Q: How can a minibinder cover a helical surface where aromatic and aliphatic side chains lie among charged ones, most of them acidic? The target is a DUF4298 domain-containing protein from Bacillota.

Target sequence: MNQIERIMHMEKILNDGTEAVNNLQKALLNYLKVKEQIEELSDYYGSKIWFQDYEDERNDKLPKDLNRGVLSEDGINTLLIDDFELQQMIKAIQIQNINEQ

Starting binder, 74 residues: MRKETFLDVMFAQMLRRYGEELSPEELEIFEELYRIYAAIVDSLSEREERKRIIKAGIEVLKRYLLGTIMAKER

Predicted starting complex, target first:
């Protein structure tokens, strides 16, 4: 790799790396804003209150114009599974960074 | 060593919330339902297939609790 090729290669890495780091940082900051709210949703899911609300929906006791995706079969469940998988990915990245220094 | 799945997490949470409200017979069925779905998940390698079975297992456990505990509270 001659001098010009080396400089072009390193410039591409700098630009790609800068973009990737900035995008991930923005996404992580947004995620941190909602993380405690996701935990509140997790506490609601499968609670006695959630089961009561689920039953009331099935018995047509709730207003017809209420958005009620949280009472669907897959609504909360899908988010919590995806959040769990995201947490596992974050842990895997942290372990990799420690081992590689 | 077996990596924890969300099915395992939800099973443990449901036990903490409701384990003492289940009879010994109900608890045995609840645990067996979990073991069946956990074994299916452990037999699968594809991410999307595992996720689908994890969702199904959580739903079955949820419906069992609804049919036992919540029915008693009416």
């Amino acid at each position: 790799m001659n001098q010009i090729e080396r400089i072009m290669h390193m410039e591409k890495i700098l630009n790609d790396g800068t973009e990737a780091v900035n995008n991930l940082q923005k996404a992580l900051l947004n995620y941190l804003k909602v993380k405690e709210q996701i935990e509140e949703l997790s506490d609601y899911y499968g609670s006695k209150i959630w089961f009561q609300d689920y039953e009331d929906e099935r018995n047509d006791k709730l207003p017809k114009d209420l958005n009620r995706g949280v009472l669907s079969e897959d609504g909360i469940n899908t988010l919590l599974i995806d959040d769990f998988e995201l947490q596992q990915m974050i842990k895997a990245i942290q372990i990799q960074n420690i081992n590689e220094q | 060593m077996r990596k924890e799945t969300f099915l395992d997490v939800m099973f443990a949470q449901m036990l903490r919330r409701y384990g003492e409200e289940l009879s010994p017979e109900e608890l045995e069925i609840f645990e067996e339902l979990y073991r069946i779905y956990a074994a299916i998940v452990d037999s699968l390698s594809e991410r999307e297939e595992r996720k689908r079975i994890i969702k199904a297992g959580i739903e079955v456990l949820k419906r069992y609790l609804l049919g036992t505990i919540m029915a008693k509270e009416r």

A: It has to bury the oily groups while leaving the charges with partners or water, here mainly using its helices 1 and 3. All the structures and outcomes that follow are computed, not measured.

Q: The binder's I69, in helix 3, only grazes target K48. What does I69→E do?

A: It scores below the starting binder, which remains the parent, the best design so far. Glutamate could in principle pair with lysine, but the complex is too uncertain to explain the loss.

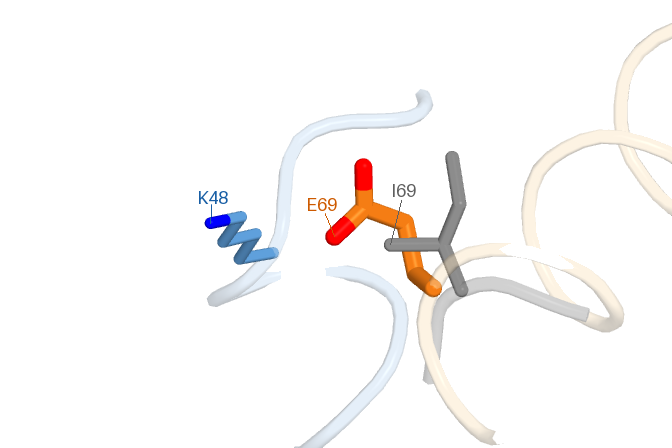
I69→E beside target K48, with the old side chain gray, the new one orange and target residues blue. Each close-up shows one of several predicted models, with close polar atoms joined by dashes; the text goes by what most predictions agree on, which may be fewer bonds.

Q: Binder E59, also in helix 3, lies near the target's acidic E73 and D74. What about E59→H?

A: This is predicted to strengthen binding and is carried forward. H59 hydrogen-bonds to target E73, probably replacing repulsion with attraction. Elsewhere, binder E4 gains contacts with target F84 and Q88, and binder R47 pairs with target D82.

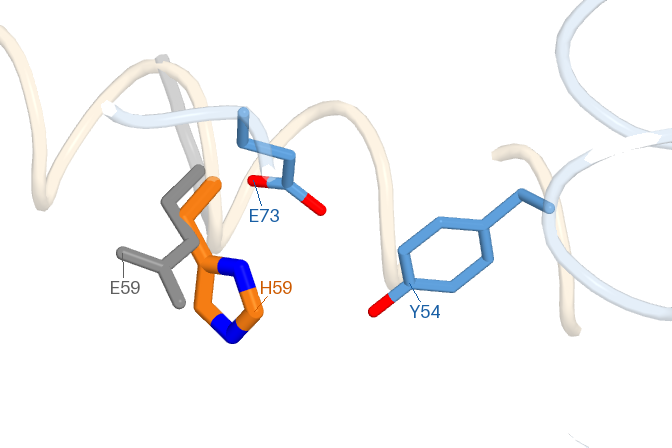
E59→H with target Y54 and E73.

Q: In helix 1, Q13 brushes target S42 and Y45. How does Q13→R fare?

A: It scores about level with the parent and is not kept. Arginine hydrogen-bonds to S42, backbone included, perhaps only repaying the cost of immobilizing a flexible side chain.

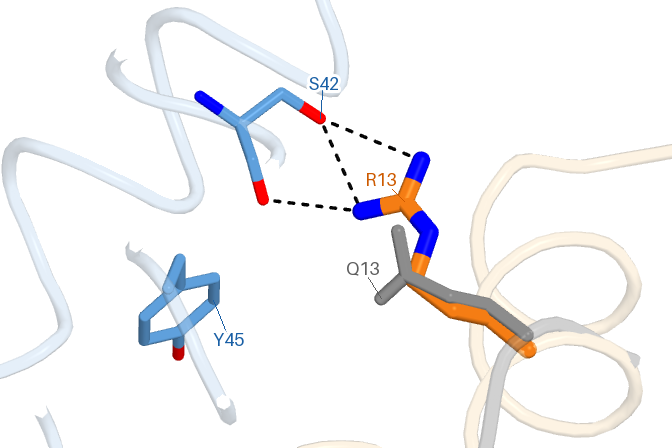
Q13→R with target S42 and Y45.

Q: And I54→V, where helix 3 rests against target I81?

A: Predicted binding weakens. Valine still meets I81, but with one carbon fewer it probably fills the space less well.

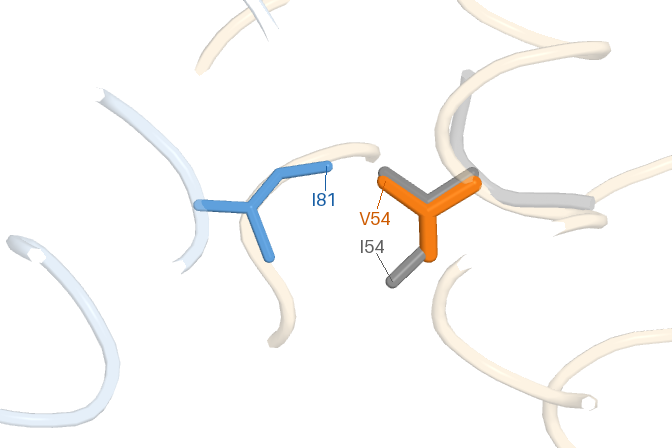
I54→V with target I81.

Q: F6, in helix 1, lies against target L80, I81 and F84. What happens with F6→V?

A: The design scores far below the parent. No reliable arrangement of the complex emerges, so lost coverage of that hydrophobic patch is only an inference.

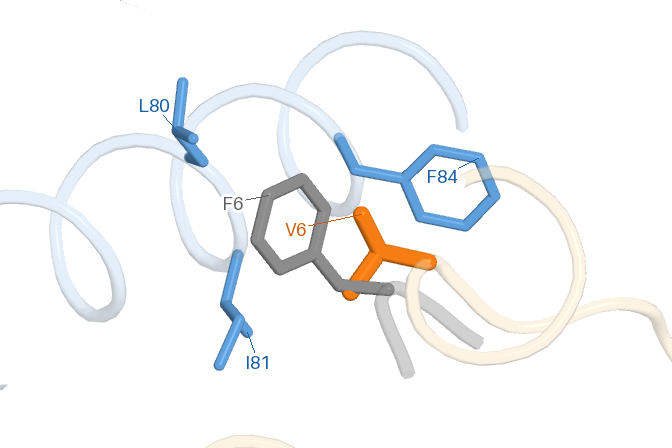
F6→V with target L80, I81 and F84.

Q: K62, in helix 3, leans on target Y45 and F51. What about K62→N?

A: It scores above the parent and replaces it. Asparagine keeps the F51 contact and hydrogen-bonds to Y45, so a short neutral amide may suit this aromatic spot better than a long cation. Binder R17 also gains a bond to the backbone of target S42, while the recent gains at binder E4 and R47 disappear.

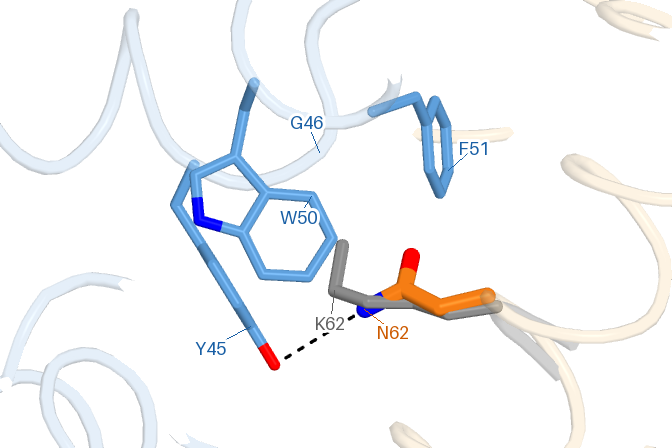
K62→N with target Y45, G46, W50 and F51.

Q: E21, in helix 1, forms a salt bridge with target K48. What does E21→S do?

A: Predicted binding is essentially unchanged, and E21 stays. Serine makes no lasting contact, which suggests the bridge adds little, as is common where water competes for the charges.

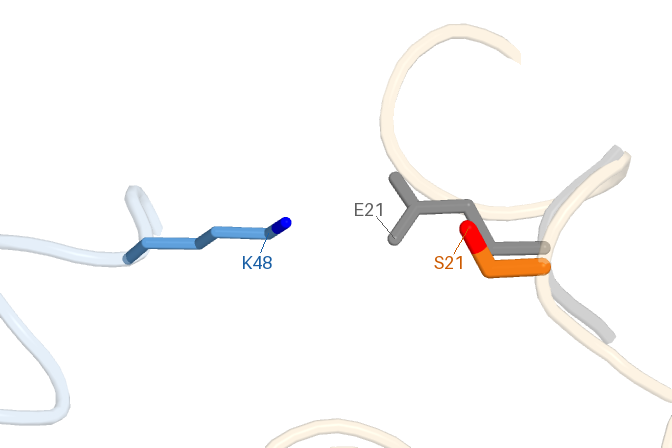
E21→S with target K48.

Q: K55, in helix 3, touches target T78 and I81, hydrogen-bonding to T78 and, through its backbone, to target N77. How does K55→V fare?

A: It scores below the parent. Valine only skims target D74, N77 and I81, apparently lacking lysine's reach and polar tip.

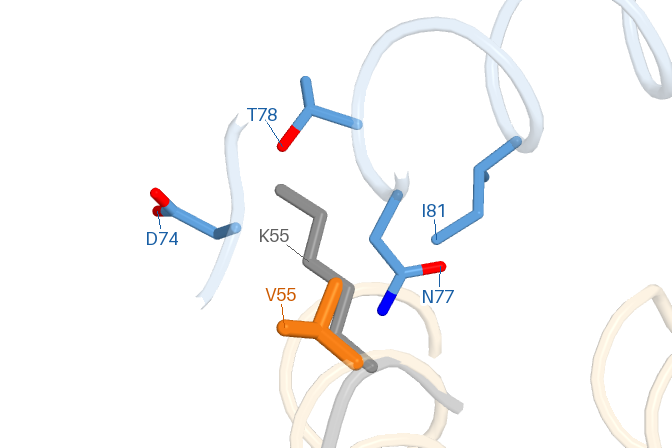
K55→V with target D74, N77, T78 and I81.

Q: Y64, in helix 3, has no lasting contact with the target. What about Y64→F?

A: The change is predicted to strengthen binding, so the parent now carries E59→H/K62→N/Y64→F. F64 also stays clear of the target, yet binder E4 regains target F84 and Q88, and binder R47 regains target D82. Removing the hydroxyl might adjust the binder's own packing, but no direct contact explains the gain.

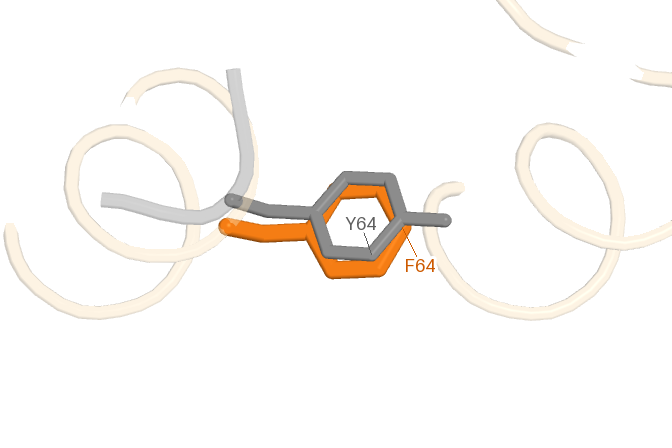
Y64→F, with no target residue close enough to draw.

Q: What does F6→I do to the ring's contact with target L80, I81 and F84?

A: It weakens predicted binding. Isoleucine holds I81 and F84 but loses L80, and binder M10 leaves target Y45 for L80, perhaps filling a gap.

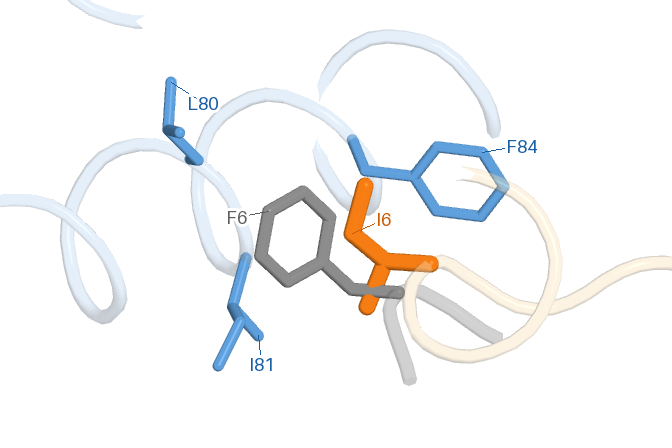
F6→I with target L80, I81 and F84.

Q: And F6→Y, against the same patch?

A: This scores on a par with the parent, which keeps F6. Tyrosine retains the same contacts, suggesting that the ring matters and the hydroxyl is merely tolerated.

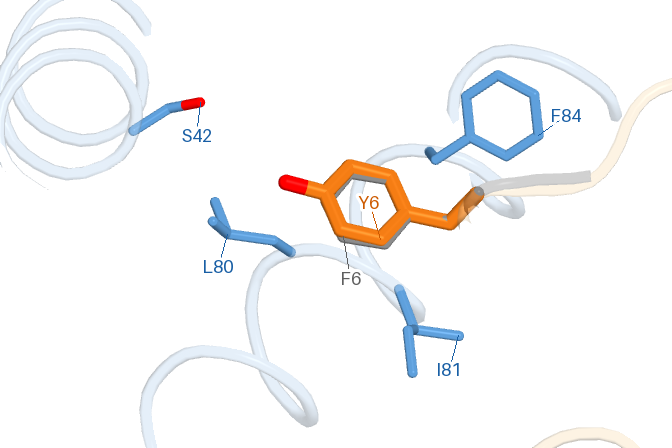
F6→Y with target S42, L80, I81 and F84.

Q: Binder N62 hydrogen-bonds to target Y45 and touches target F51. What about N62→Q?

A: It scores below the parent. Glutamine keeps both interactions and adds packing against target Y45 and W50, and binder H59 gains hydrogen bonds. But binder E4 slips off target F84, and the salt bridges from binder R47 and K55 to target D82 and D74 break. The longer side chain may nudge the helix out of place.

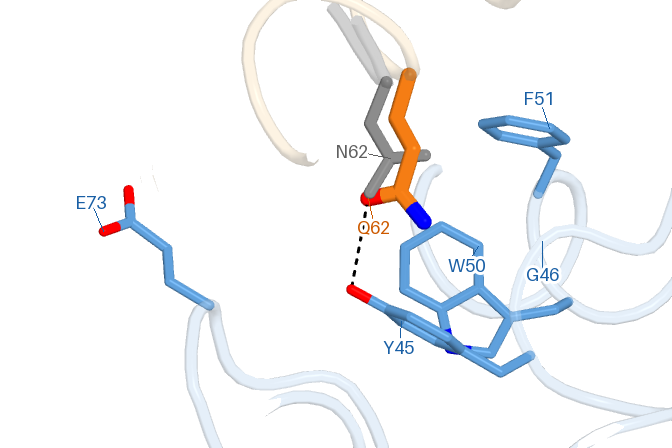
N62→Q with target Y45, G46, W50, F51 and E73.

Q: How does F6→R fare, where the ring covers target L80, I81 and F84?

A: Binding is predicted to weaken. Arginine reaches the same residues, but its charge probably suits an oily patch poorly.

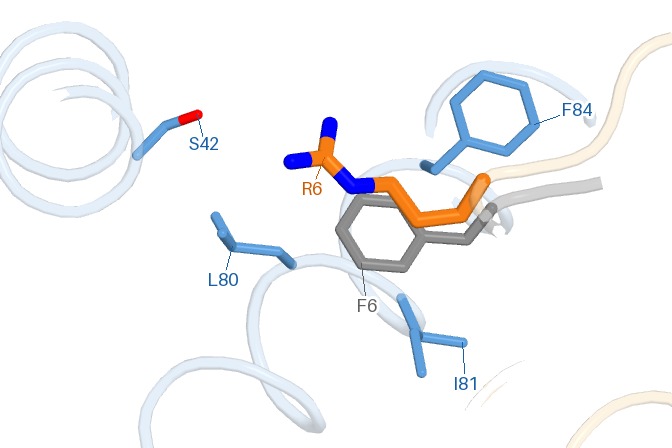
F6→R with target S42, L80, I81 and F84.

Q: I58, in helix 3, sits against target Y45 and N77. What does I58→H do?

A: It scores far below the parent. Histidine keeps both neighbors and even hydrogen-bonds to N77, but binder E4, M10 and R47 lose target F84, Y45 and D82, respectively. A polar ring likely fits badly where an aliphatic side chain is enclosed.

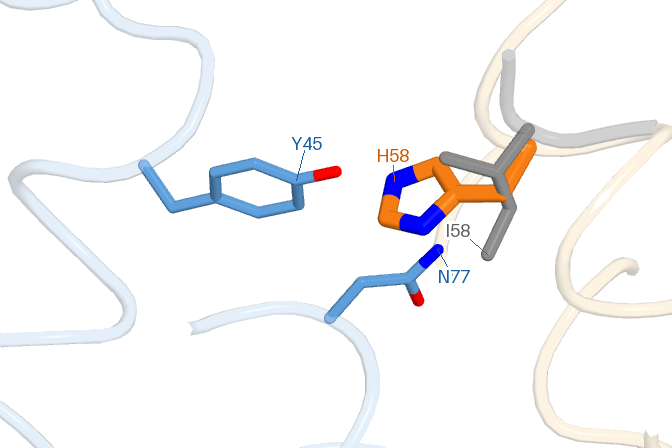
I58→H with target Y45 and N77.

Q: What about F6→L, again facing target L80, I81 and F84?

A: The design scores below the parent. Leucine touches the whole patch, yet binder E4 loses its F84 packing and the bridges to target D74 and D82 go. Hydrophobicity alone seems not to replace a broad, flat ring.

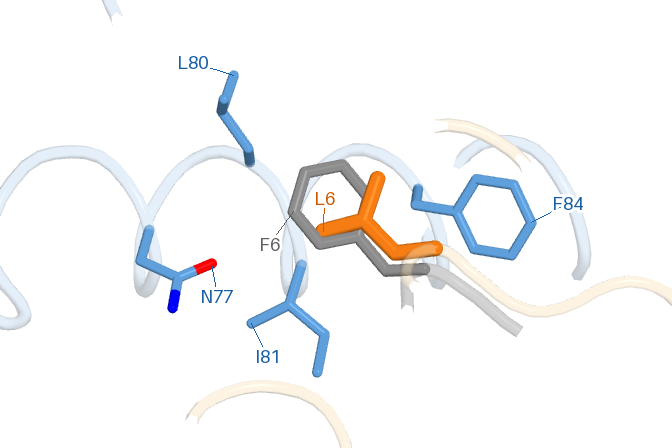
F6→L with target N77, L80, I81 and F84.

Q: And F6→V at that patch, now that the parent has N62 and F64?

A: Again it is predicted to weaken binding greatly. This time the contacts are readable: valine meets target I81 and F84 but misses L80, which binder M10 takes up. The losses seen with leucine recur, and valine is probably just too small.

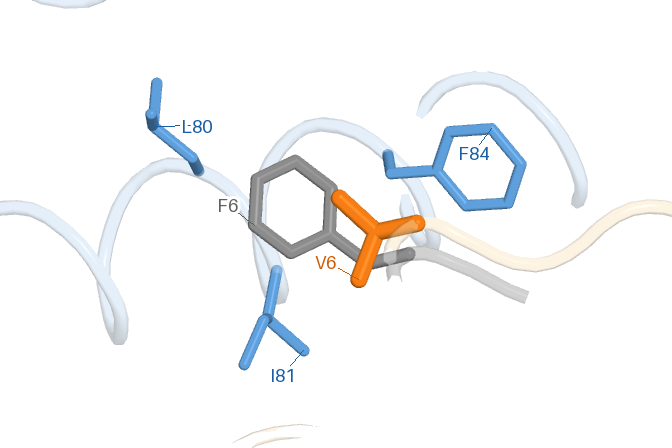
F6→V with target L80, I81 and F84.

Q: Binder K55 now bridges to target D74, lies along target N77, T78 and I81, and hydrogen-bonds to T78. What does K55→H do?

A: It scores below the parent. Histidine preserves the packing and hydrogen bond but touches D74 without a salt bridge, so the missing charge may be the cost.

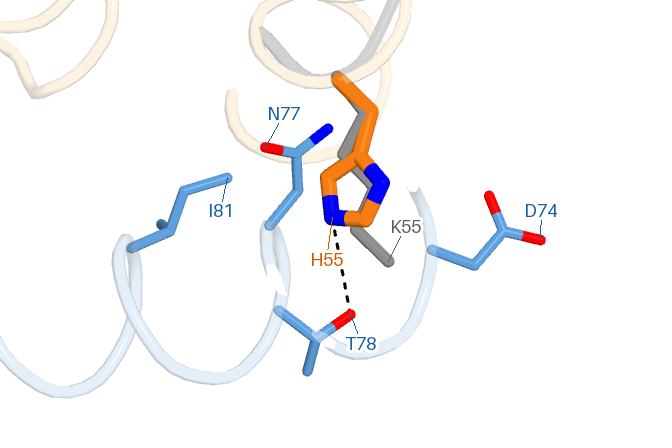
K55→H with target D74, N77, T78 and I81.

Q: E4, in a binder loop, touches target F84 and makes a backbone hydrogen bond to target Q88. How about E4→R?

A: Predicted binding weakens. Arginine scarcely meets either residue, the bridges to target D74 and D82 vanish, and binder H59 loses its bond to target E73. The local contacts do not explain those distant losses.

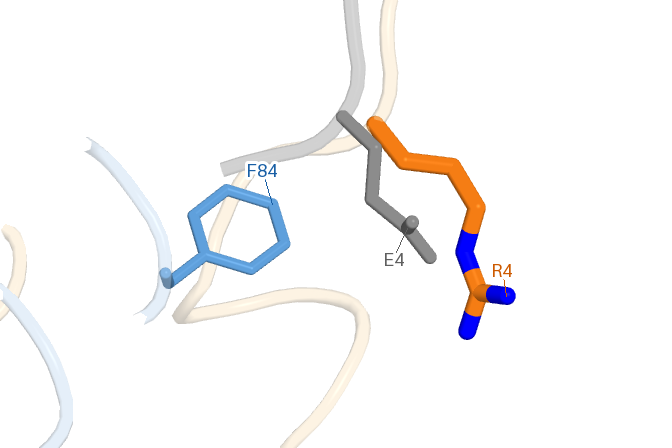
E4→R with target F84.

Q: What about K55→Y, replacing the lysine that spans target D74, N77, T78 and I81?

A: It scores below the parent. Tyrosine lies against N77 and I81 and hydrogen-bonds to T78 but loses D74. Like valine and histidine, it lacks the long, positively charged arm this position seems to prefer.

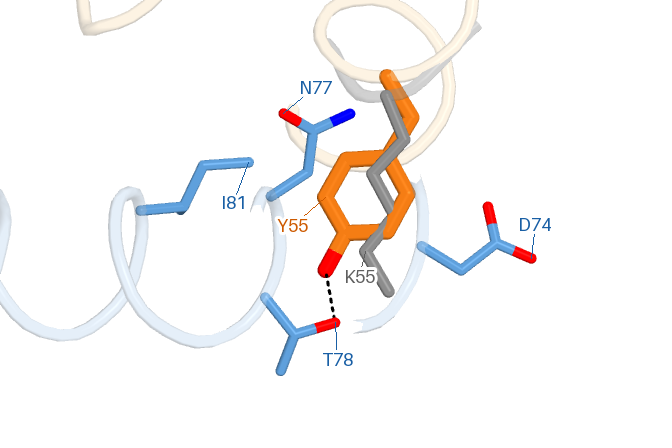
K55→Y with target D74, N77, T78 and I81.

Q: Which design is best overall?

A: E59→H/K62→N/Y64→F, which scores far above the start and has a confidently predicted interface.

Its sequence: MRKETFLDVMFAQMLRRYGEELSPEELEIFEELYRIYAAIVDSLSEREERKRIIKAGIHVLNRFLLGTIMAKER

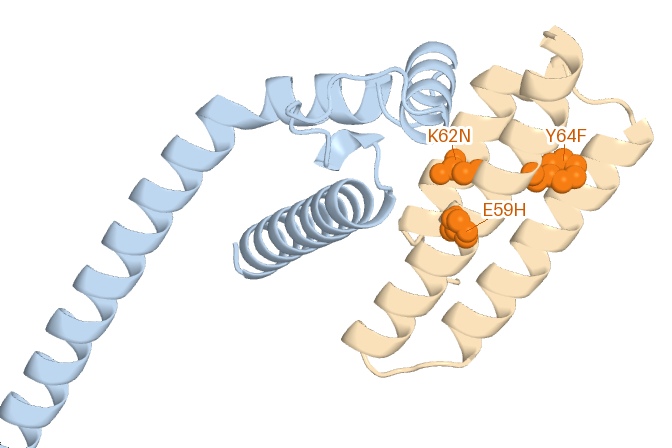
The final complex, with the target pale blue, the binder pale orange and the changed side chains as orange spheres.

Q: What does this target want from a binder?

A: The predictions favor an aromatic ring, F or Y, at binder position 6 over target L80, I81 and F84. They favor isoleucine at 54 against target I81, and at 58 against target Y45 and N77. Along the acidic stretch they prefer lysine at 55 for target D74 and T78, and histidine over glutamate at 59 beside target E73. Position 62 does best with a short amide bonding to target Y45, and 64, away from the interface, with phenylalanine. Binder positions 13 and 21 appear more forgiving.

The changes most disfavored are valine at 6 and histidine at 58, followed by others such as arginine at 4 and glutamate at 69. An added hydrogen bond or contact is not expected to help when the fit elsewhere suffers.